# Fitting a nanobody to a bacterial YchJ-like protein

The surface this nanobody covers is a patchwork of helix, strand and loop, where aromatic and aliphatic side chains lie among several acidic ones. It belongs to a bacterial YchJ-like middle NTF2-like domain-containing protein. All structures and binding outcomes here are computational estimates, and none has been measured.

Target sequence: MDKFAKCPCDSKLLYQKCCKQYHEGALPARAEALMRSRYCAYALGLSEYIMATTHPEHPEFTADRPRWQKEIENFVKHTRFDRLKVLHSEDGQDTSTVKFTAYLRQADQDASFTETSTFEKVNGKWLYKSGVIKSDPVESA

Starting nanobody: QVQLVESGGGLVQAGGSLRLSCAASGFIIIRYDMAWYRQAPGKEREWVAAISRILGSTKYADSVKGRFTISRDNAKNTVYLQMNSLKPEDTAVYYCYVKAERDYWGQGTQVTVSA

Predicted starting complex, target first:
């Protein structure tokens, strides 16, 4: 990453002063920082960071790490990560939530979504546990 | 409105292949977990394969692992089920499924595998 590049997490900070520390091993103190660092990791293709910060109870968690890594890499390869907007953060002692909109495109199609993510602190480390995507199509009947 | 339309079913001899399509409208498929189910006459509907929202991780029922492949084409808003090495016991109506605010099912497409 260029040392003058803005962080993909849309914090308005340079990458080297924002998410790089977390990708290099610092632990985010708040769930929002973890969420931003994971969005940034997707944008940069840092598959190991994504897997390492996923809670074992998350539905996508799997012991088949090579397959999981290939799935992440394939998704990143076909996705443009345009923006991230954090709408709300609720900090708890061991459980936190973050509501955000990820602005994505795939094959020139809008793939953006809004999610309320739940994070759990396990042995001092925040992990991504689950997410609920807000219904985004006009609801039928 | 949410609609799922399956196609590609038909009659095929054992050992043959078919590709099912599920054309979705009213939602963007990348945002939702999607699945194929099937129902043979006189039996309960059973899960066959799933593809996860966003990442597109795939899972399969043991009875179809190695023979069936679920995939999606986000540009066409379509989910596929490639069925290879078909067996008579694969004969069923195949349904496309998505869970959003509620369950949505397609009308189904018949697959018949003759010995």
């Amino acid at each position: 990453m260029d040392k003058f590049a803005k962080c993909p997490c849309d914090s308005k900070l340079l990458y080297q002063k924002c998410c790089k520390q977390y990708h290099e091993g610092a632990l985010p103190a708040r769930a929002e920082a973890l969420m931003r660092s994971r969005y940034c990791a997707y944008a940069l293709g840092l598959s190991e960071y994504i897997m390492a910060t996923t809670h074992p109870e998350h539905p996508e968690f799997t012991a088949d790490r090579p397959r999981w890594q290939k799935e992440i890499e394939n998704f990143v390869k076909h996705t443009r990560f345009d923006r991230l907007k954090v709408l709300h953060s609720e900090d708890g002692q061991d459980t936190s939530t973050v509501k955000f909109t990820a602005y994505l495109r795939q094959a020139d199609q809008d793939a953006s979504f809004t999610e309320t993510s739940t994070f759990e602190k396990v042995n001092g480390k925040w992990l991504y546990k689950s997410g609920v995507i807000k219904s985004d199509p006009v609801e039928s009947a | 409105q949410v609609q799922l339309v399956e196609s590609g079913g038909g009659l095929v001899q054992a050992g043959g292949s078919l590709r099912l399509s599920c054309a979705a409208s009213g939602f963007i498929i990348i945002r939702y977990d999607m699945a194929w189910y099937r129902q043979a006459p006189g039996k309960e509907r059973e899960w066959v394969a799933a593809i996860s929202r966003i990442l597109g991780s795939t899972k399969y029922a043991d009875s179809v692992k190695g023979r069936f492949t679920i995939s999606r084409d986000n540009a066409k808003n379509t989910v596929y089920l490639q069925m290879n090495s078909l067996k008579p016991e694969d004969t069923a109506v195949y349904y496309c499924y998505v869970k959003a605010e509620r369950d949505y099912w397609g009308q189904g497409t018949q697959v018949t595998v003759s010995a």

Residues are numbered sequentially along each chain, without an antibody numbering scheme. In the starting model, the nanobody's CDR1 loop lies near the target's Ala111 and Phe113, while CDR2 reaches the target's Glu60, Glu71, Phe75 and Glu115. Each trial applies mutations chosen by a script to the running best.

## Trial 1: R53V

R53V, in CDR2, is disfavored by the calculation relative to the starting design. The binder's Arg53 forms a salt bridge with the target's Glu115, hydrogen-bonds to the Gly131 backbone and rests against Ile133. Valine has neither the reach nor the charge for those polar contacts, which may be why the variant cannot be placed reliably. Arg53 stays.

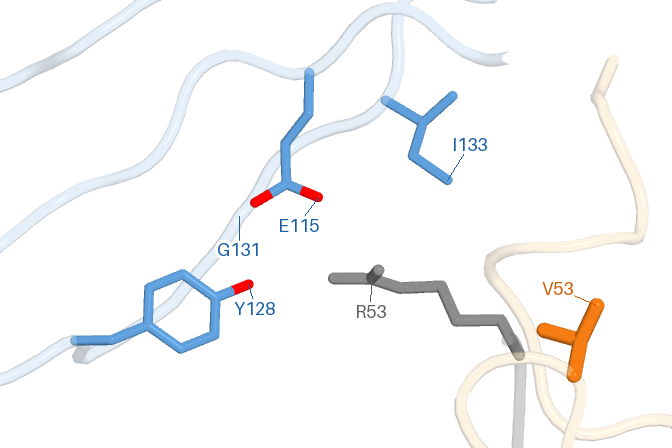
R53V beside target Glu115, Tyr128, Gly131 and Ile133, with the old side chain gray, the new one orange and the target's residues blue. The close-ups each come from a single predicted structure, whose polar contacts are dashed; only those that persist from model to model count as bonds in the text.

## Trial 2: L55V and S57T

Together, the CDR2 mutations L55V and S57T are superior by the score and become the running best. Val55 keeps leucine's contacts with the target's Ile72 and Phe75 and trades Glu60 for Tyr42. Thr57 lies against the target's Glu60 and Glu71, replacing serine's hydrogen bond to Glu71, which now bonds to the binder's Thr58. The compact, branched side chains may fit more snugly, but neither can be credited alone.

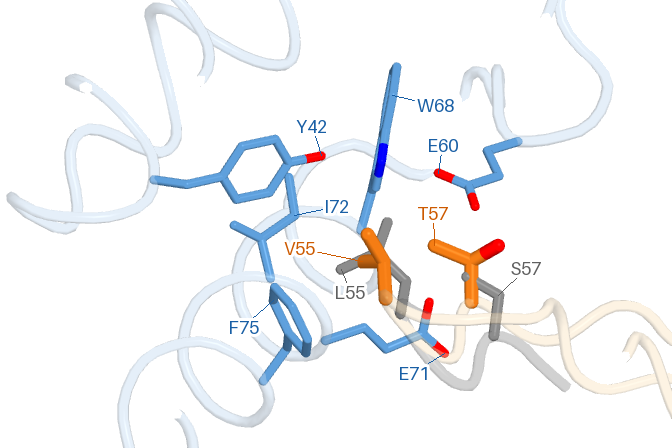
L55V and S57T among target Tyr42, Glu60, Glu71, Ile72 and Phe75.

## Trial 3: R31H

The calculation strongly favors R31H, in CDR1, and it is carried forward. His31 gives up arginine's salt bridge to the target's Asp136, keeps the hydrogen bond to the Ser112 backbone and settles against Phe113. A compact ring beside an aromatic neighbor seems to be worth more here than a long, flexible charged side chain.

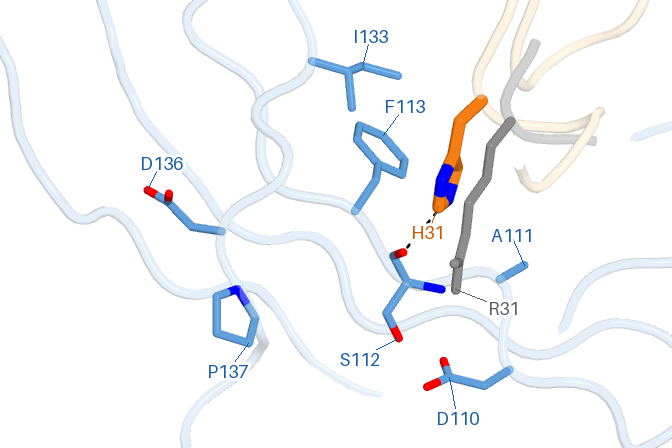
R31H with target Asp110, Ser112, Phe113 and Asp136.

## Trial 4: R53N and K59H

Pairing R53N with K59H in CDR2 is inferior by the score, so neither is kept. Asn53 only grazes the target's Glu60 and Ile133, losing arginine's bonds to Glu115, Tyr128 and Gly131. His59 leans on the target's Glu60 but lacks lysine's hydrogen bonds to the backbone of Pro59 and Phe61. Either loss could outweigh a new contact between the binder's His31 and the target's Ser135.

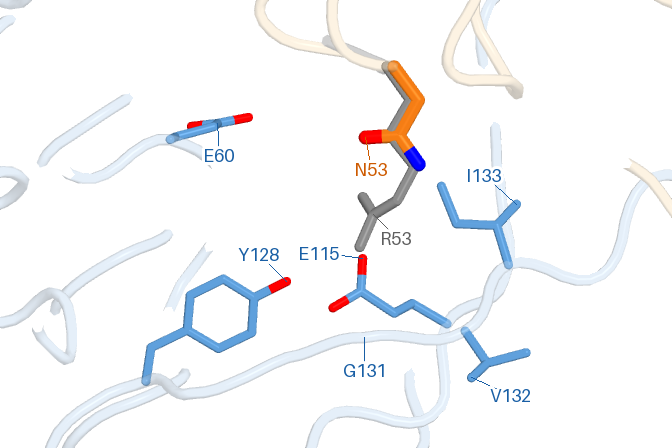
R53N near target Glu60, Glu115, Tyr128, Gly131 and Ile133.

## Trial 5: H31D

H31D is far inferior by the score and is dropped. Histidine's contacts with the target's Ser112 and Phe113 give way to an uncertain placement of the nanobody. Aspartate has no ring to lay against Phe113, and its charge is probably unwelcome near the target's Asp110 and Asp136.

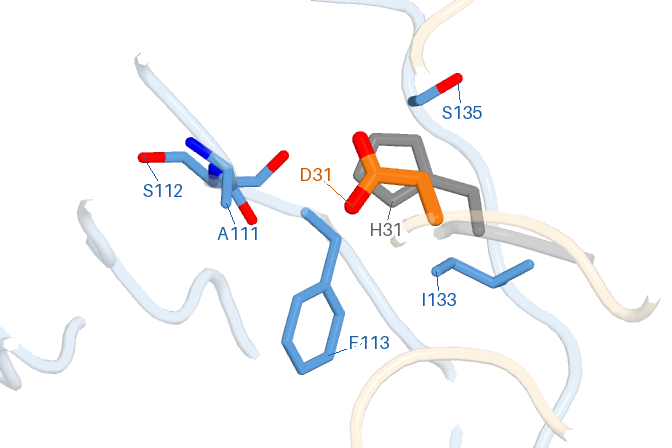
H31D beside target Ala111, Ser112, Phe113 and Ile133.

## Trial 6: V55I

V55I adds a single carbon in CDR2 and is strongly disfavored by the calculation. Ile55 still meets the target's Tyr42 and Phe75 but loses Ile72. Both side chains are hydrophobic and branch at the same point, so this site appears sensitive to exact size and shape. Valine remains.

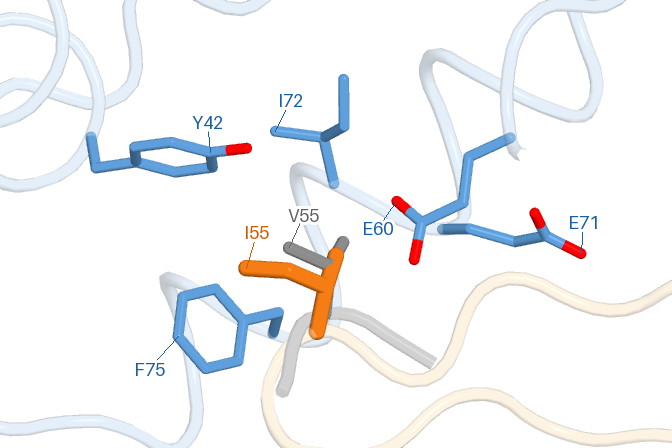
V55I among target Tyr42, Ile72 and Phe75.

## Trial 7: S52W and V55P

With S52W and V55P in CDR2, the design is far inferior by the score and is set aside. In the running best, Ser52 hydrogen-bonds to the target's Glu60, and Val55 sits against the target's Tyr42, Ile72 and Phe75. The variant finds no dependable orientation. Tryptophan may be too bulky, proline may distort the loop, or both.

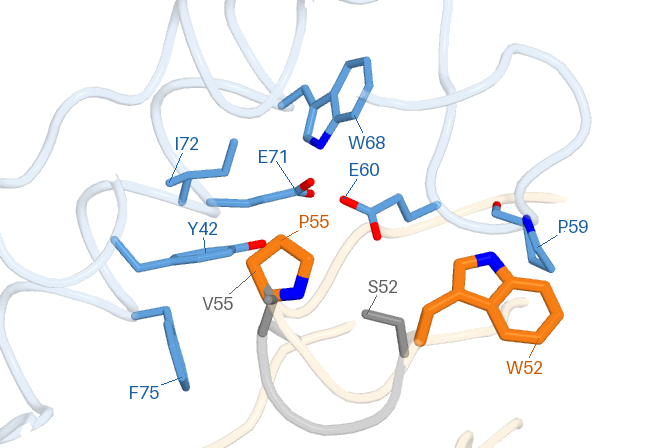
S52W and V55P with target Tyr42, Pro59, Glu60, Ile72 and Phe75.

## Trial 8: T57D

The calculation heavily disfavors T57D, leaving the running best unchanged. The binder's Thr57 touches two target carboxylates, Glu60 and Glu71. Placing a third between them plausibly causes repulsion, though the modelled complex is too uncertain to show aspartate's contacts.

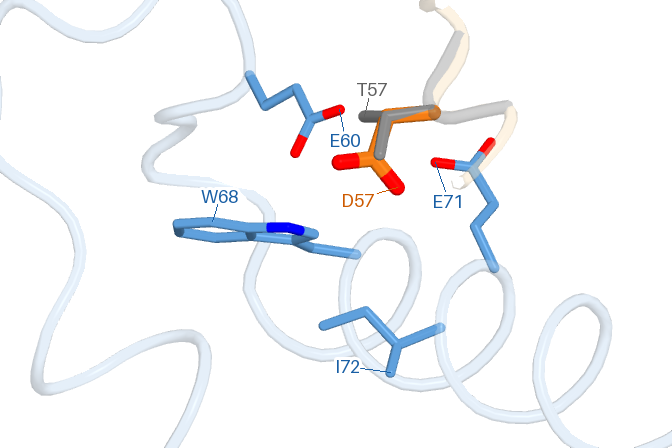
T57D, laid onto the earlier design's pose, near target Glu60, Trp68 and Glu71.

## Trial 9: S52Q and T58D

S52Q and T58D, both in CDR2, prove much inferior by the score and are discarded. Beforehand, the binder's Ser52 bonds to the target's Glu60, and its Thr58 to the target's Arg67 and Glu71. Afterward, no trustworthy arrangement emerges. Glutamine could crowd serine's site and aspartate could repel Glu71, but the effects cannot be separated.

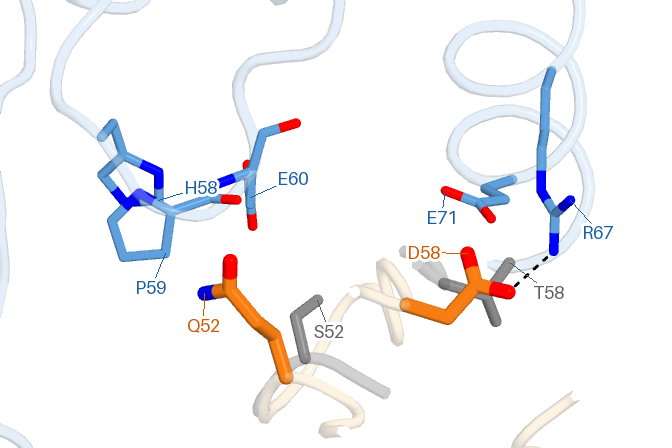
S52Q and T58D beside target Pro59, Glu60, Arg67 and Glu71.

## Trial 10: K59W

K59W is sharply disfavored by the calculation, so lysine stays. The binder's Lys59 donates hydrogen bonds to the backbone of the target's Pro59 and Phe61, whereas the tryptophan variant has no clear docking position. A rigid ring probably cannot replace a flexible amine that reaches both backbone oxygens, and histidine also lacks these bonds in trial 4.

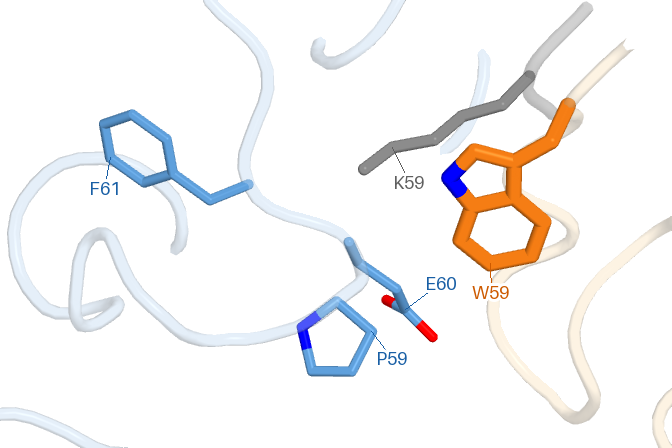
K59W next to target Pro59, Glu60 and Phe61.

## Trial 11: I30L and I54L

I30L in CDR1 and I54L in CDR2 are jointly favored by the calculation and enter the running best. Binder position 30 shifts from the target's Ala111 to Gln106, while Leu54 keeps the target's Phe75 and Phe113 but releases Ile133. Elsewhere, the binder's Asp33 gains contact with the target's Pro59, and its Val55 with Glu60 and Glu71. The binder's His31, Ser52 and Arg53 lose hydrogen bonds, so the benefit may come from a resettling that improves overall packing.

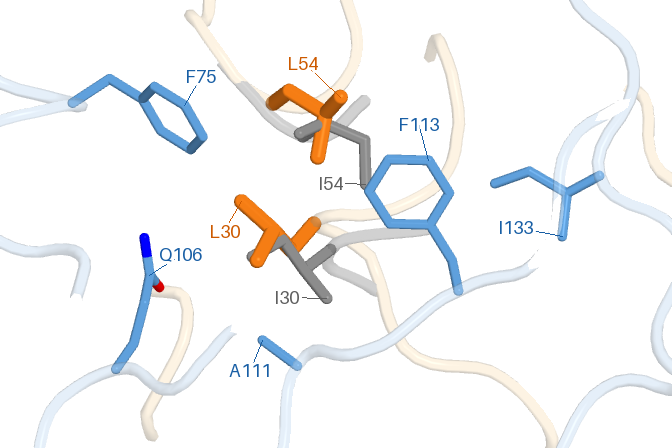
I30L and I54L with target Phe75, Gln106, Ala111, Phe113 and Ile133.

## Trial 12: F27W and T57Y

Combining F27W in CDR1 with T57Y in CDR2 is far inferior by the score, and neither is retained. Phe27 has no steady target contact, and Trp27 merely brushes the target's Pro137. Tyr57 still touches the target's Glu60 and Glu71 but loses threonine's hydrogen bonds to them and its contact with Thr62. The binder's Ser52 regains its bond to Glu60, but its Asp33 and Lys59 lose contacts along that same target loop, perhaps because the large ring displaces them.

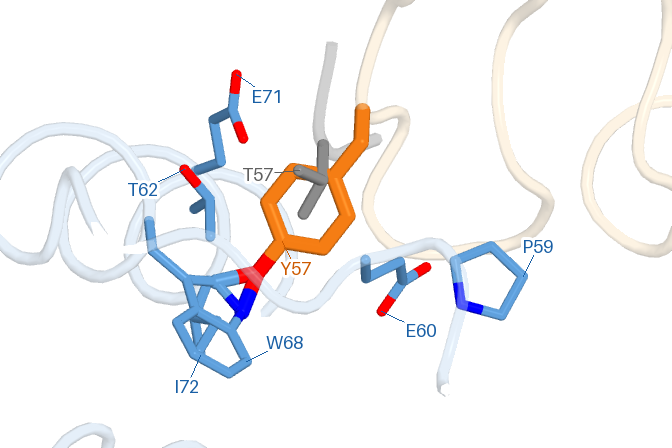
T57Y among target Glu60, Thr62, Trp68 and Glu71.

## Trial 13: G56D

G56D, in CDR2, is superior by the score and joins the running best. Glycine hardly reaches the target's Glu71, while aspartate presses against it, bringing like charges together. The binder's Ser52 gains contact with the target's Pro59, but its Val55 leaves Tyr42 and its Thr57 stops bonding to Glu71. These contacts do not readily explain the gain. Replacing a flexible glycine might steady the loop.

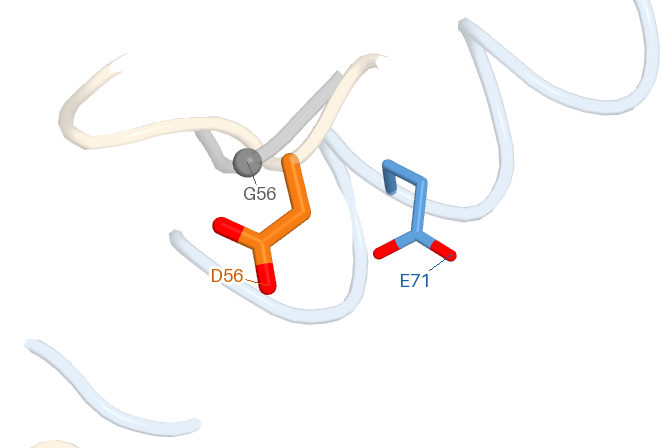
G56D beside target Glu71.

## Trial 14: L30I and S52R

The reversion L30I, combined with S52R, is strongly disfavored by the calculation and goes no further. In the running best, Leu30 meets the target's Gln106 and Ser52 tucks against the target's Pro59 and Glu60. The variant's placement is unresolved. Isoleucine is compatible with earlier complexes, making bulky arginine the likelier cause, though it is not tested alone.

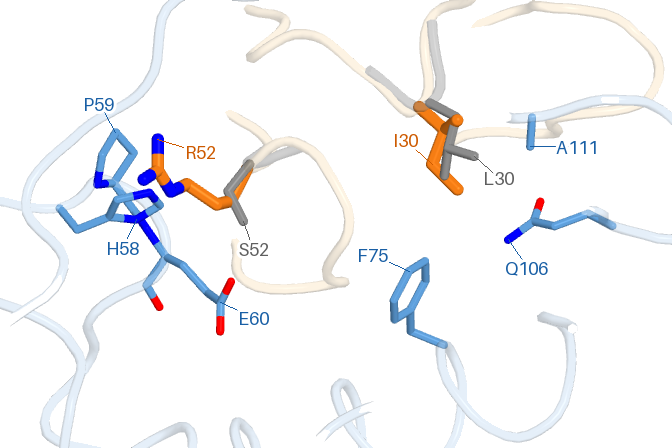
L30I and S52R, laid onto the earlier design's pose, with target Pro59, Glu60, Gln106 and Ala111.

## Trial 15: L54Y and V55K

By the score, L54Y with V55K is far inferior, and the running best holds. The binder's Leu54 and Val55 together cover the target's hydrophobic Ile72, Phe75 and Phe113, and their replacements yield no convincing complex. Tyrosine may overfill the space, and burying lysine's charge there is likely costly.

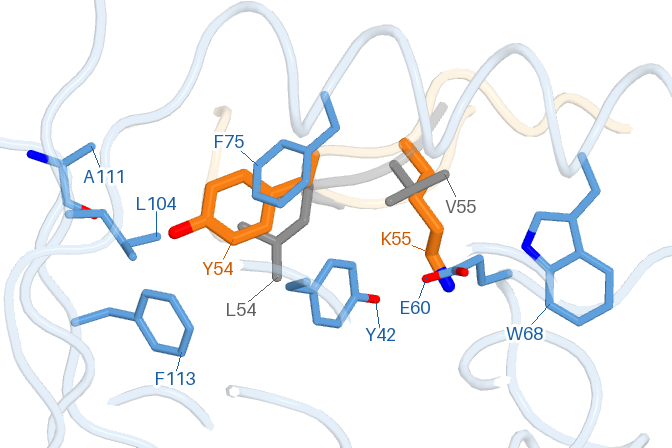
L54Y and V55K, laid onto the earlier design's pose, near target Tyr42, Glu60, Phe75 and Phe113.

## Trial 16: D56G and T57S

D56G and T57S restore two starting residues in CDR2, and the calculation strongly disfavors the pair. Gly56 only skims the target's Glu71. Ser57 hydrogen-bonds to that glutamate but gives up threonine's hold on the target's Glu60 and Thr62. Contacts with the target's Pro59 and Phe61 also disappear, despite new hydrogen bonds from the binder's Ser52 and Asn74. Trial 13 suggests that losing aspartate explains part of the drop, and losing threonine's methyl may add to it. Neither reversion is kept.

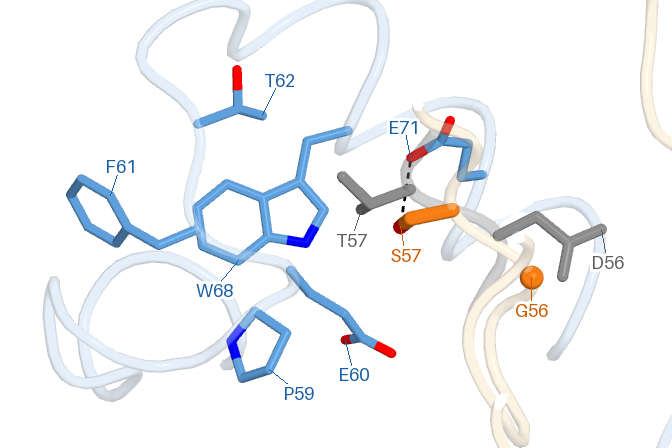
D56G and T57S with target Pro59, Glu60, Phe61, Thr62 and Glu71.

## What this target wants from a binder

The overall best is the design from trial 13, carrying I30L, R31H, I54L, L55V, G56D and S57T. It is far superior to the start by the score, and its interface is predicted with confidence.

Final nanobody: QVQLVESGGGLVQAGGSLRLSCAASGFIILHYDMAWYRQAPGKEREWVAAISRLVDTTKYADSVKGRFTISRDNAKNTVYLQMNSLKPEDTAVYYCYVKAERDYWGQGTQVTVSA

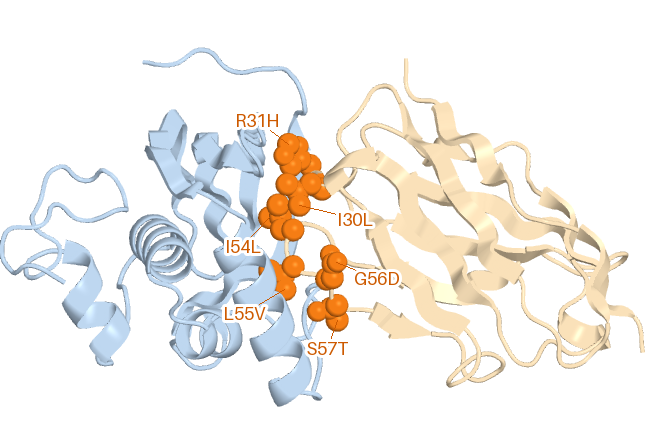
The final complex, with the target pale blue, the binder pale orange and side chains that differ from the start as orange spheres.

The predictions favor a closely fitted aliphatic center, with the binder's Leu54 and Val55 covering the target's Ile72, Phe75 and Phe113. Even isoleucine at position 55 is strongly disfavored. In CDR1, they favor histidine at 31 against the target's Phe113, the clearest gain from a single mutation. The leucines at 30 and 54 are supported only as a pair.

Around that center, the predictions favor long, positive side chains on the binder: Arg53 for the target's Glu115, and Lys59 for the backbone of its Pro59 and Phe61. Beside the target's Glu60, they favor small polar residues, serine at 52 and threonine at 57, although position 52 is never changed alone.

The changes to avoid, by these calculations, are shortening Arg53, putting rings at 57 or 59, and placing aspartate at 31 or 57. Charge has to be judged site by site, however, since aspartate at binder position 56 is favored over glycine even beside the target's Glu71.